Reading a protein-binding site one change at a time: a minibinder against oligoribonuclease

The most distinctive residue at this site is a tryptophan on a helix of the target, oligoribonuclease, with a proline right behind it. Near it lie a loop leucine, a tyrosine and a scatter of lysines, so the surface offers greasy, polar and positively charged patches side by side. The binder is a 74-residue minibinder that meets the site with two helices.

The target sequence: MKTRNDLWVWIDLEMTGLDLSKCVIVEIATVITDKSLDIIAKGPDIVIKRSKSDMAKIEEWPKKMHDKSGLLKSIDNSDIKLKEAEKITLDFISKFVEKNSSPLCGNTIYQDRMFLKKEMPKLEKYLHYRNIDVSTLKELYKAWKGDTKNLPVKKSNHRAMTDILESIDEMKWYKENFLTF
The starting binder: GKSPAQQIAEKREAIQETREYFGEHMAMTQKKVDAAKKAGDKKATAIYERLYDAHEQKGDDEVDALRLQIRALQ

A model of the two together, with the target as the first chain:
Amino acid sequence: MKTRNDLWVWIDLEMTGLDLSKCVIVEIATVITDKSLDIIAKGPDIVIKRSKSDMAKIEEWPKKMHDKSGLLKSIDNSDIKLKEAEKITLDFISKFVEKNSSPLCGNTIYQDRMFLKKEMPKLEKYLHYRNIDVSTLKELYKAWKGDTKNLPVKKSNHRAMTDILESIDEMKWYKENFLTF
Amino acid sequence: GKSPAQQIAEKREAIQETREYFGEHMAMTQKKVDAAKKAGDKKATAIYERLYDAHEQKGDDEVDALRLQIRALQ
Repeated sequence: MKTRNDLWVWIDLEMTGLDLSKCVIVEIATVITDKSLDIIAKGPDIVIKRSKSDMAKIEEWPKKMHDKSGLLKSIDNSDIKLKEAEKITLDFISKFVEKNSSPLCGNTIYQDRMFLKKEMPKLEKYLHYRNIDVSTLKELYKAWKGDTKNLPVKKSNHRAMTDILESIDEMKWYKENFLTF
Repeated sequence: GKSPAQQIAEKREAIQETREYFGEHMAMTQKKVDAAKKAGDKKATAIYERLYDAHEQKGDDEVDALRLQIRALQ
């Protein structure tokens, strides 16, 4: 199949915390949409095995959330290390999306991009430097409509694939209910 | 299963716990920002300022999600 230059790559990461100097990626999921936000393909959802040293640095709040979601057990059971996770993800994306053609799409995605630059630089460089960040639409909605009362409810279960799907649904909501065409 | 009232109470407690956790980490990070500024360490200052902002945004997003979940149960 030939790659396309009109598709969008959505990524969500789960990390051991927010401090880039101590924390590491532990889950990555990918979804491909078109520019109308219709899902073209659901990519892999990869739980990444990390060293005992890396996992010992997990921050308290993420530890609680990842224990609750079952992610900590899944990390212990994973056979996929960081380099392989990047390769699997990039192999998936490159089947659909031309290099340097898609922005990185997601929620608060600037933070995910910093982790990608550090730990998955080949994947990060495959994407265009621009971001499409759902949180920007949330900030504008709050500023211009006054609050977030009418936004769709999100489970926010801190697992990468379900969080991506909720982010895409939130962006669809803004397209339909906030933006005019 | 849990009643809607029990679920709401648990989510309100989660909001409080979330605010306490991220508020504490923002305060700790601010001290690191202040120390880095006094030392004239521009690189460390930028790192800690970014970490402060990341804690604030994560906490706000989590609280927003919990509030919407409570509203859906009411």

All the structures and outcomes here are computed, not measured, and experiments could tell a different story.

The tryptophan is the target's W61. In the starting model, the binder's Y21 and F22, on helix 1, and K58 and E62, on helix 2, all touch it. Further along helix 2, the binder's D61 and D64 form salt bridges with the target's K138, while Q57 hydrogen-bonds to the target's T108. This starting design is the first parent. Each round alters the current parent, and a variant replaces it only if it is predicted to be better.

Round 1 makes the change R50->N on helix 2 of the binder, swapping a long, positively charged side chain for a short, neutral one. Does the binder need the arginine here?
Result: The score is about level with the parent, which stays as it is. R50 rests against the target's M114, and N50 makes no steady contact with the target. The lost contact appears to matter little in this pose, perhaps because a charged side chain gains little from a greasy methionine.

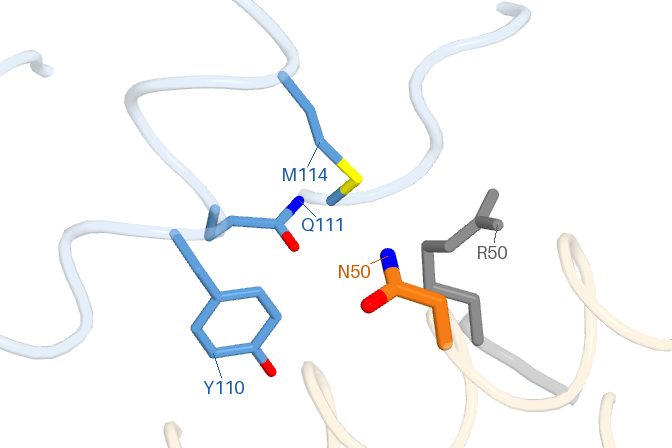
Close-up of R50->N with target residues Y110, Q111 and M114; the old side chain is gray, the new one orange and the target's residues blue. These views use one predicted model apiece and draw its polar contacts as dashes; the text goes by what most predictions agree on, which may be fewer bonds.

Round 2 pairs two changes, F22->L/D61->H. One trims an aromatic side chain on helix 1, and the other replaces an acid on helix 2. How does the pair fare?
Result: It is strongly disfavored by the calculation, and the parent is kept. In the parent, F22 lies against the target's W61 and D61 forms a salt bridge with the target's K138. The variant has no reliably modelled pose, so its new contacts cannot be read. Losing the acid that faces a lysine is a plausible cause, but the two changes are not separated.

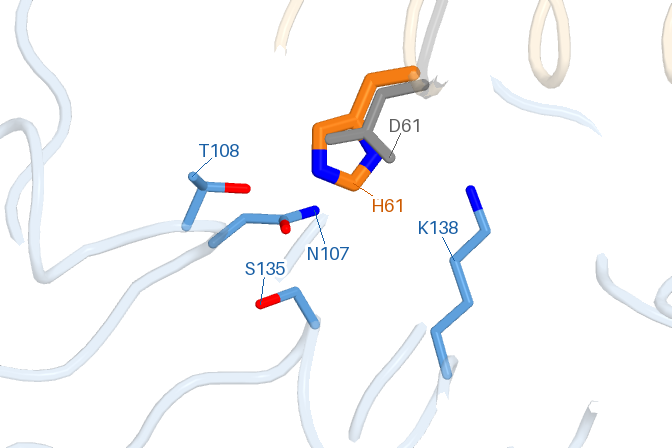
Close-up of D61->H, with the variant laid onto the earlier design's pose and target residues N107, T108, S135 and K138 drawn.

Round 3 tries E17->Q/D64->E. The first change removes a negative charge from helix 1, and the second keeps the charge on helix 2 but lengthens the side chain. Can the interface absorb both?
Result: The modelled interface deteriorates badly, and the parent stands. E17 pairs with the target's K64, and D64 pairs with and lies along the target's K138. Again the model settles on no trustworthy arrangement. Glutamine cannot form the salt bridge that glutamate makes with K64, which may contribute, though the share of each change is unknown.

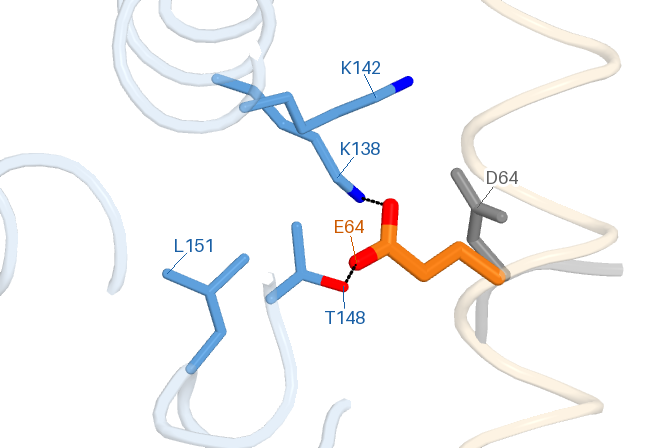
Close-up of D64->E with target residues K138, K142, T148 and L151.

Round 4 alters two neighboring acids on helix 2, D61->L/E62->D. One becomes greasy, and the other stays acidic but gets shorter. What does the calculation make of that?
Result: The variant scores far below the parent, which is retained. D61 bridges to the target's K138, while E62 touches the target's W61 and hydrogen-bonds to its H158. No dependable pose emerges for the variant. Leucine cannot answer a lysine's charge, so D61->L is a reasonable suspect, but E62->D is present too.

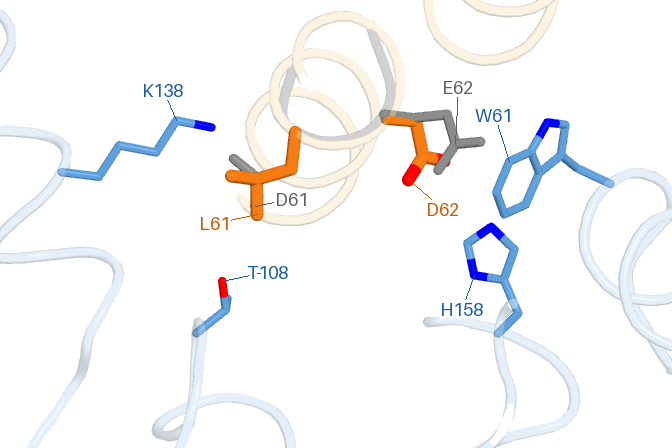
Close-up of E62->D/D61->L, with the variant laid onto the earlier design's pose and target residues W61, T108, K138 and H158 drawn.

Round 5 makes one change, A65->L, putting a larger greasy side chain on helix 2. Is more bulk useful here?
Result: The variant is predicted to bind worse, and the parent is unchanged. A65 only grazes the target's K154 and S156, whereas L65 presses against both. Elsewhere, E62 loses its hydrogen bond to the target's H158, Q57 trades its bond to T108 for one to Y110, and D61 comes near the target's E139, a like charge. The added bulk may be paid for by these losses among polar partners.

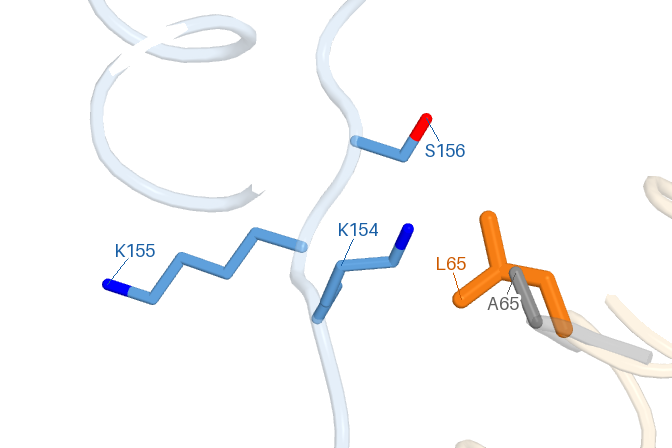
Close-up of A65->L with target residues K154, K155 and S156.

Round 6 turns to the far end of helix 2 with Q69->F, a polar side chain exchanged for an aromatic one. Which does the target prefer?
Result: The aromatic version scores below the parent, so glutamine remains. The side chain of Q69 hydrogen-bonds to the target's backbone at K154 and K155. F69 cannot do this and only brushes V153 and K154. The likely reason is the loss of that polar link without much greasy contact in return.

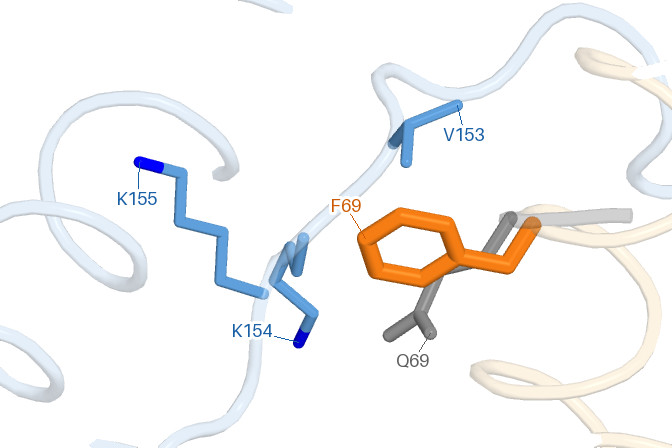
Close-up of Q69->F with target residues V153, K154 and K155.

Round 7 combines L51->H/A54->L, which makes one position on helix 2 more polar and another, one turn along, greasier. Does the exchange pay?
Result: The pair is disfavored by the calculation, and the parent carries on. L51 touches the target's L18 and D19, while H51 keeps only D19. L54 settles against the target's Q111, which A54 merely grazed along with L18, and R50 now reaches Y110. Giving up a leucine-to-leucine contact may outweigh the gains, but the pair cannot be split.

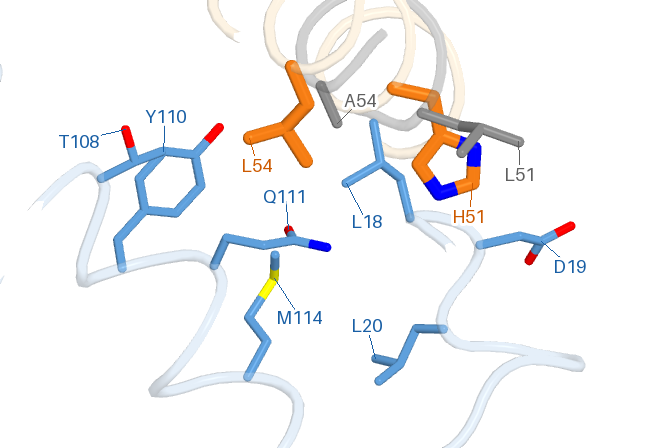
Close-up of A54->L/L51->H with target residues L18, D19, L20, T108, Y110, Q111 and M114.

Round 8 tests A54->L/L68->F, two enlargements on the same helix. Does extra greasy volume help?
Result: The modelled interface deteriorates sharply, and the parent is kept. A54 has only slight contact with the target's L18 and Q111, and L68 lies against K149. The variant gives no reliable pose, so the contacts do not show which change is responsible. Added size that does not fit is one possible explanation.

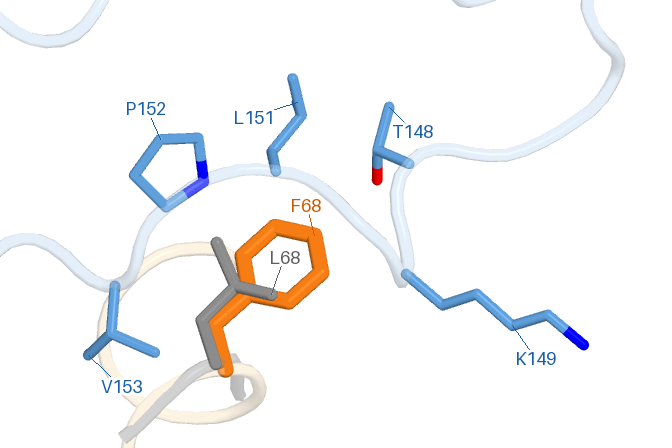
Close-up of L68->F with target residues T148, K149, L151, P152 and V153.

Round 9 makes the single change H55->F in the middle of helix 2, replacing a histidine with a purely greasy aromatic ring. How does the target respond?
Result: This variant scores far above the parent and becomes the new parent. H55 touches the target's L18, and F55 touches both L18 and Q111. The binder also shifts: T18 now hydrogen-bonds to the target's W61, and Y21 rests on L18 and bonds to its backbone. R50 leaves M114, and L51 leaves L18 and D19. A greasy ring probably suits L18 better than histidine does.

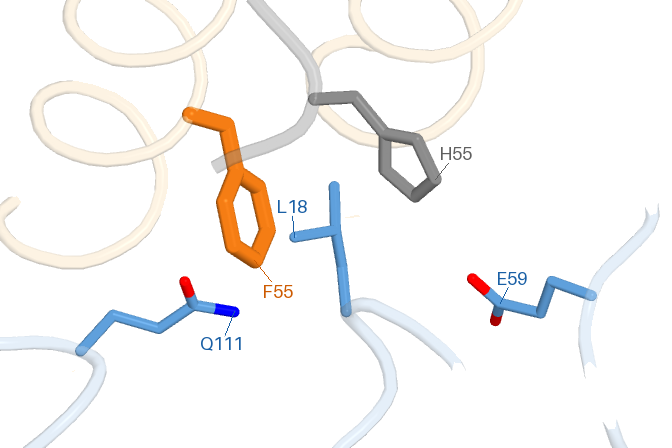
Close-up of H55->F with target residues L18, E59 and Q111.

Round 10 starts from the F55 parent and shortens a polar side chain on helix 2, Q57->T. Is threonine enough?
Result: No; the variant is predicted to bind far worse, and the F55 parent stays. In this parent, Q57 hydrogen-bonds to the target's S135, and T57 has no steady contact. The pose moves as well, costing T18 its bond to W61 and Y21 its contacts with L18, though R50 regains M114 and L51 regains L18. Threonine is polar but probably too short to reach.

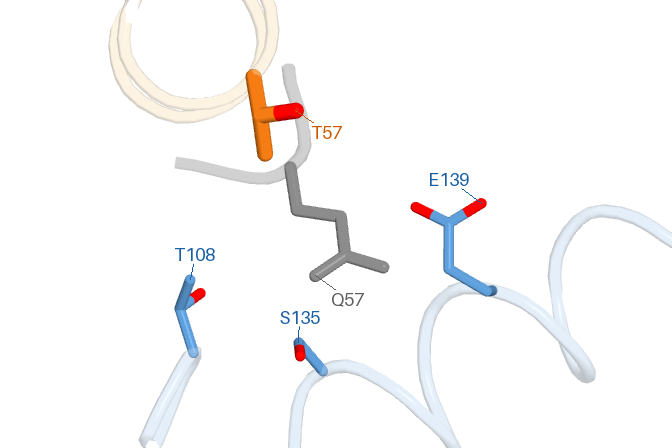
Close-up of Q57->T with target residues T108, S135 and E139.

Round 11 joins L68->G/A72->F, removing a side chain near the end of helix 2 and adding a large ring one turn later. Can the ring take over?
Result: The variant falls far below the parent, which is unchanged. L68 lies against the target's K149 and L151, and A72 grazes V153. Neither G68 nor F72 makes steady contact, and D61 loses its hydrogen bond to N107. Glycine has no side chain with which to replace leucine's greasy contact, a likely part of the loss.

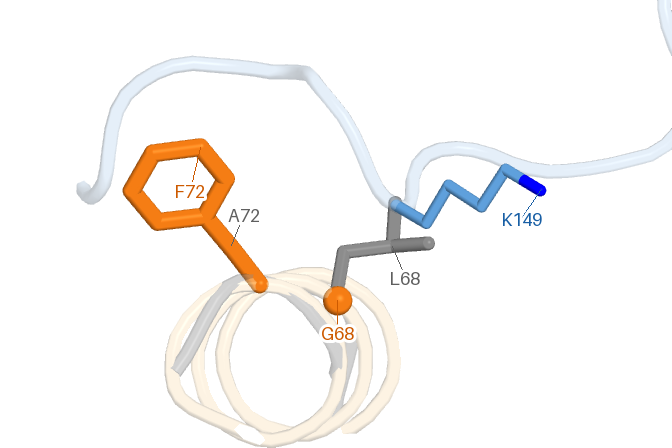
Close-up of L68->G/A72->F, with the old binder laid onto the new pose and target residue K149 drawn.

Round 12 neutralizes two charges on helix 2 with K58->Q/E62->Q, one positive and one negative. Are those charges needed?
Result: The score barely moves, so the parent is retained. K58 touches the target's T108 and Q111, bonds to Q111 and pairs with D112; Q58 keeps T108 and the bond to Q111. E62 touches W61 and bonds to S156 and H158; Q62 keeps all but the S156 bond. D61 also loses its bond to N107. Glutamine is still polar, which may be why enough survives.

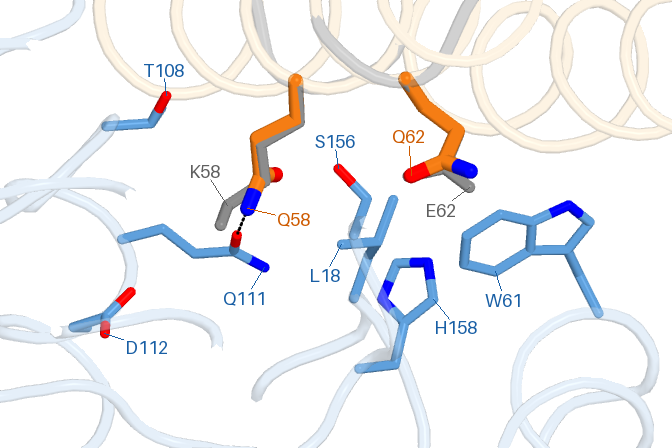
Close-up of K58->Q/E62->Q with target residues L18, W61, T108, Q111, D112, S156 and H158.

Round 13 replaces two polar side chains with greasy ones, T18->M on helix 1 and Q57->I on helix 2. What happens when polarity is given up at both?
Result: The pair is heavily disfavored by the calculation, and the parent remains. M18 still touches the target's W61 but loses the hydrogen bond that T18 makes there. I57 loses the bond to S135 and only grazes T108. The pose shifts, and E17 parts from K64 and Y21 from L18. Isoleucine's side chain cannot hydrogen-bond, a probable handicap at 57, though T18->M may share the blame.

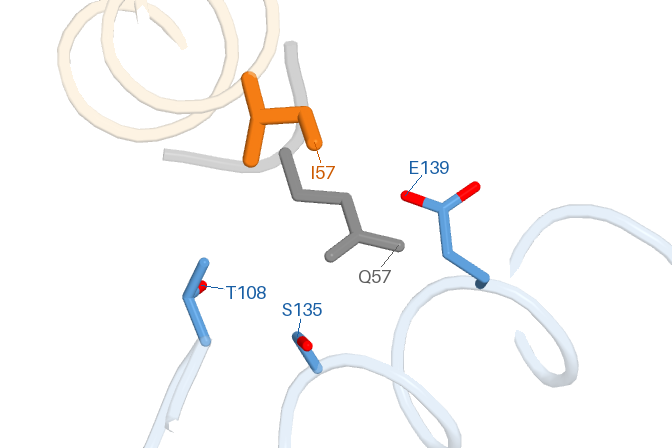
Close-up of Q57->I with target residues T108, S135 and E139.

Round 14 enlarges two side chains on helix 2 while keeping their character mild or acidic, A54->T/D61->E. Does the longer acid serve as well?
Result: The variant scores below the parent, which is kept. T54 gains fuller contact with the target's T108 and Q111. E61 keeps its salt bridges to K138 and K154, and still sits near the like-charged E170, but loses the hydrogen bond to N107. K58 and E62 also lose bonds, to Q111 and S156. The longer acid may fit less neatly, but the two changes are not isolated.

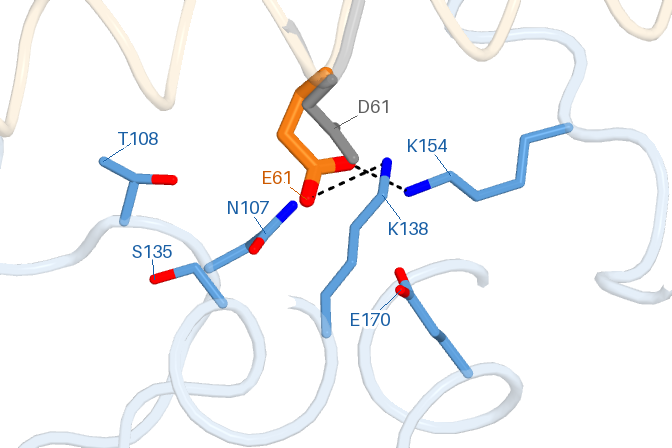
Close-up of D61->E with target residues N107, T108, S135, K138, K154 and E170.

Round 15 returns to R50->N, now in the F55 parent. Does the new setting alter the verdict from round 1?
Result: Yes; this time the modelled interface deteriorates greatly, and the parent holds. Here R50 rests against the target's Y110, and N50 touches nothing steadily. The binder shifts, losing T18's bond to W61 and Y21's contacts with L18, and the binder's K32 comes near the target's K22, a like charge. The shorter asparagine probably cannot replace arginine's contact in this pose.

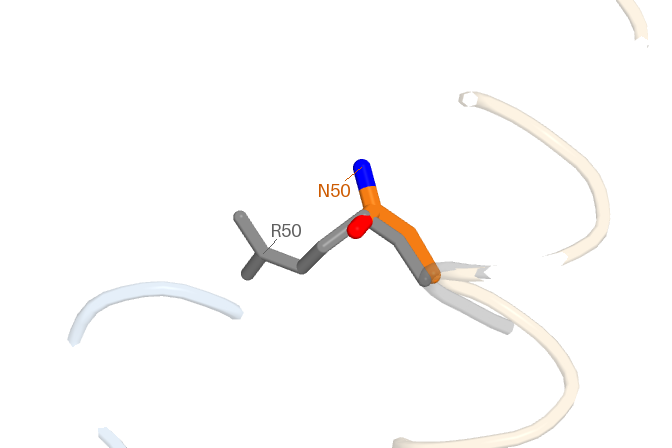
Close-up of R50->N, with the old binder laid onto the new pose and no target residue close enough to be drawn.

Round 16 pairs E20->T on helix 1 with D61->N on helix 2, removing two negative charges. Which of them, if either, matters?
Result: Together they score far below the parent, which stays. Position 20 has no steady contact before or after. D61, however, pairs with the target's K138 and K154 and bonds to N107, while N61 keeps only a hydrogen bond to K138. Y21 and F22 also lose L18. The missing charge at 61 is the likelier cause, though not a proven one.

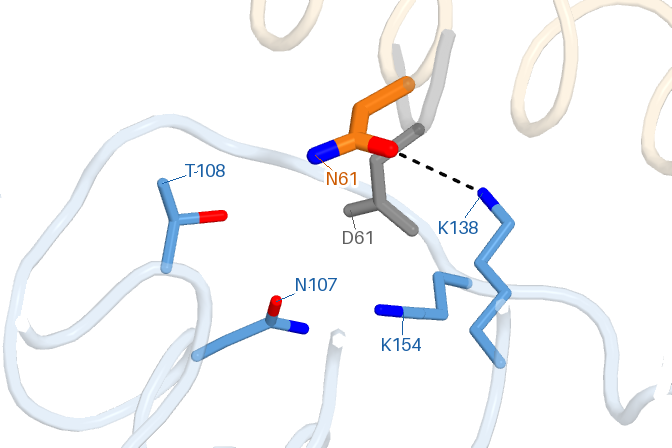
Close-up of D61->N with target residues N107, T108, K138 and K154.

Round 17 tries A14->L/A54->N, a greasy enlargement on helix 1 and a polar one on helix 2. Do the two small alanines have room to grow?
Result: The modelled interface improves, and the variant becomes the parent. L14 reaches the target's M65, where A14 touched nothing. N54 lies against T108 and Y110 and hydrogen-bonds to the backbone of Y110. K58 gives up Q111 and D112. Greasy against greasy at 14 and a polar link at 54 both look sensible, but the credit cannot be divided.

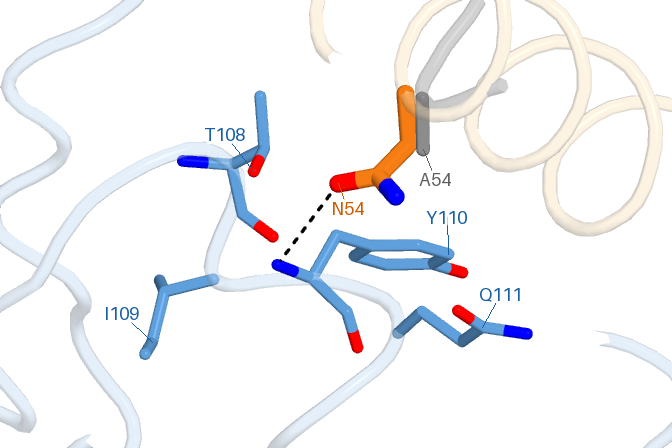
Close-up of A54->N with target residues T108, I109, Y110 and Q111.

The best design overall is therefore this parent, carrying A14->L, A54->N and H55->F, and it scores far above the starting design.

The final binder: GKSPAQQIAEKRELIQETREYFGEHMAMTQKKVDAAKKAGDKKATAIYERLYDNFEQKGDDEVDALRLQIRALQ

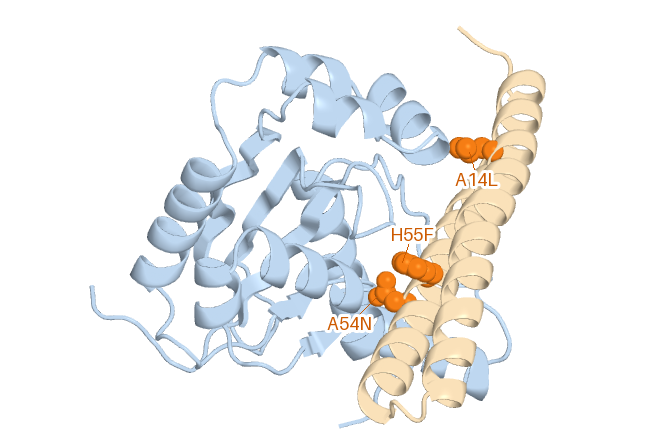
The whole final complex, with the target in pale blue, the binder in pale orange and the side chains that differ from the start as orange spheres.

What does this target want from a binder? The predictions favor a greasy aromatic at 55, facing the target's L18 and Q111; this is the clearest lesson, since that change was made alone. Around it, Y21 and F22 cover L18 and W61, and T18 adds a hydrogen bond to W61.

Position 57 favors a side chain both long and polar, able to reach S135: threonine alone fails, and isoleucine fails in company. Position 69 favors glutamine, which holds the backbone at K154 and K155, over phenylalanine.

The lysines call for acids. D61 faces K138 and K154, and every replacement tried there scores lower, even glutamate, though always alongside another change. E17 opposite K64 and D64 opposite K138 look worth keeping on thinner evidence. By contrast, the charges at 58 and 62 seem dispensable when glutamine replaces both.

R50 matters only in context: it is expendable in the starting pose but valuable once it meets Y110. Leucine at 68 is best left alone, since both replacements fail in pairs. At 54, asparagine accompanies a gain, while leucine and threonine accompany losses; leucine at 14 shares that gain.

What to avoid, then, is bulk for its own sake, as at 65, and greasy side chains where the target offers polar partners. A new contact is not automatically a better interface; what it displaces counts too.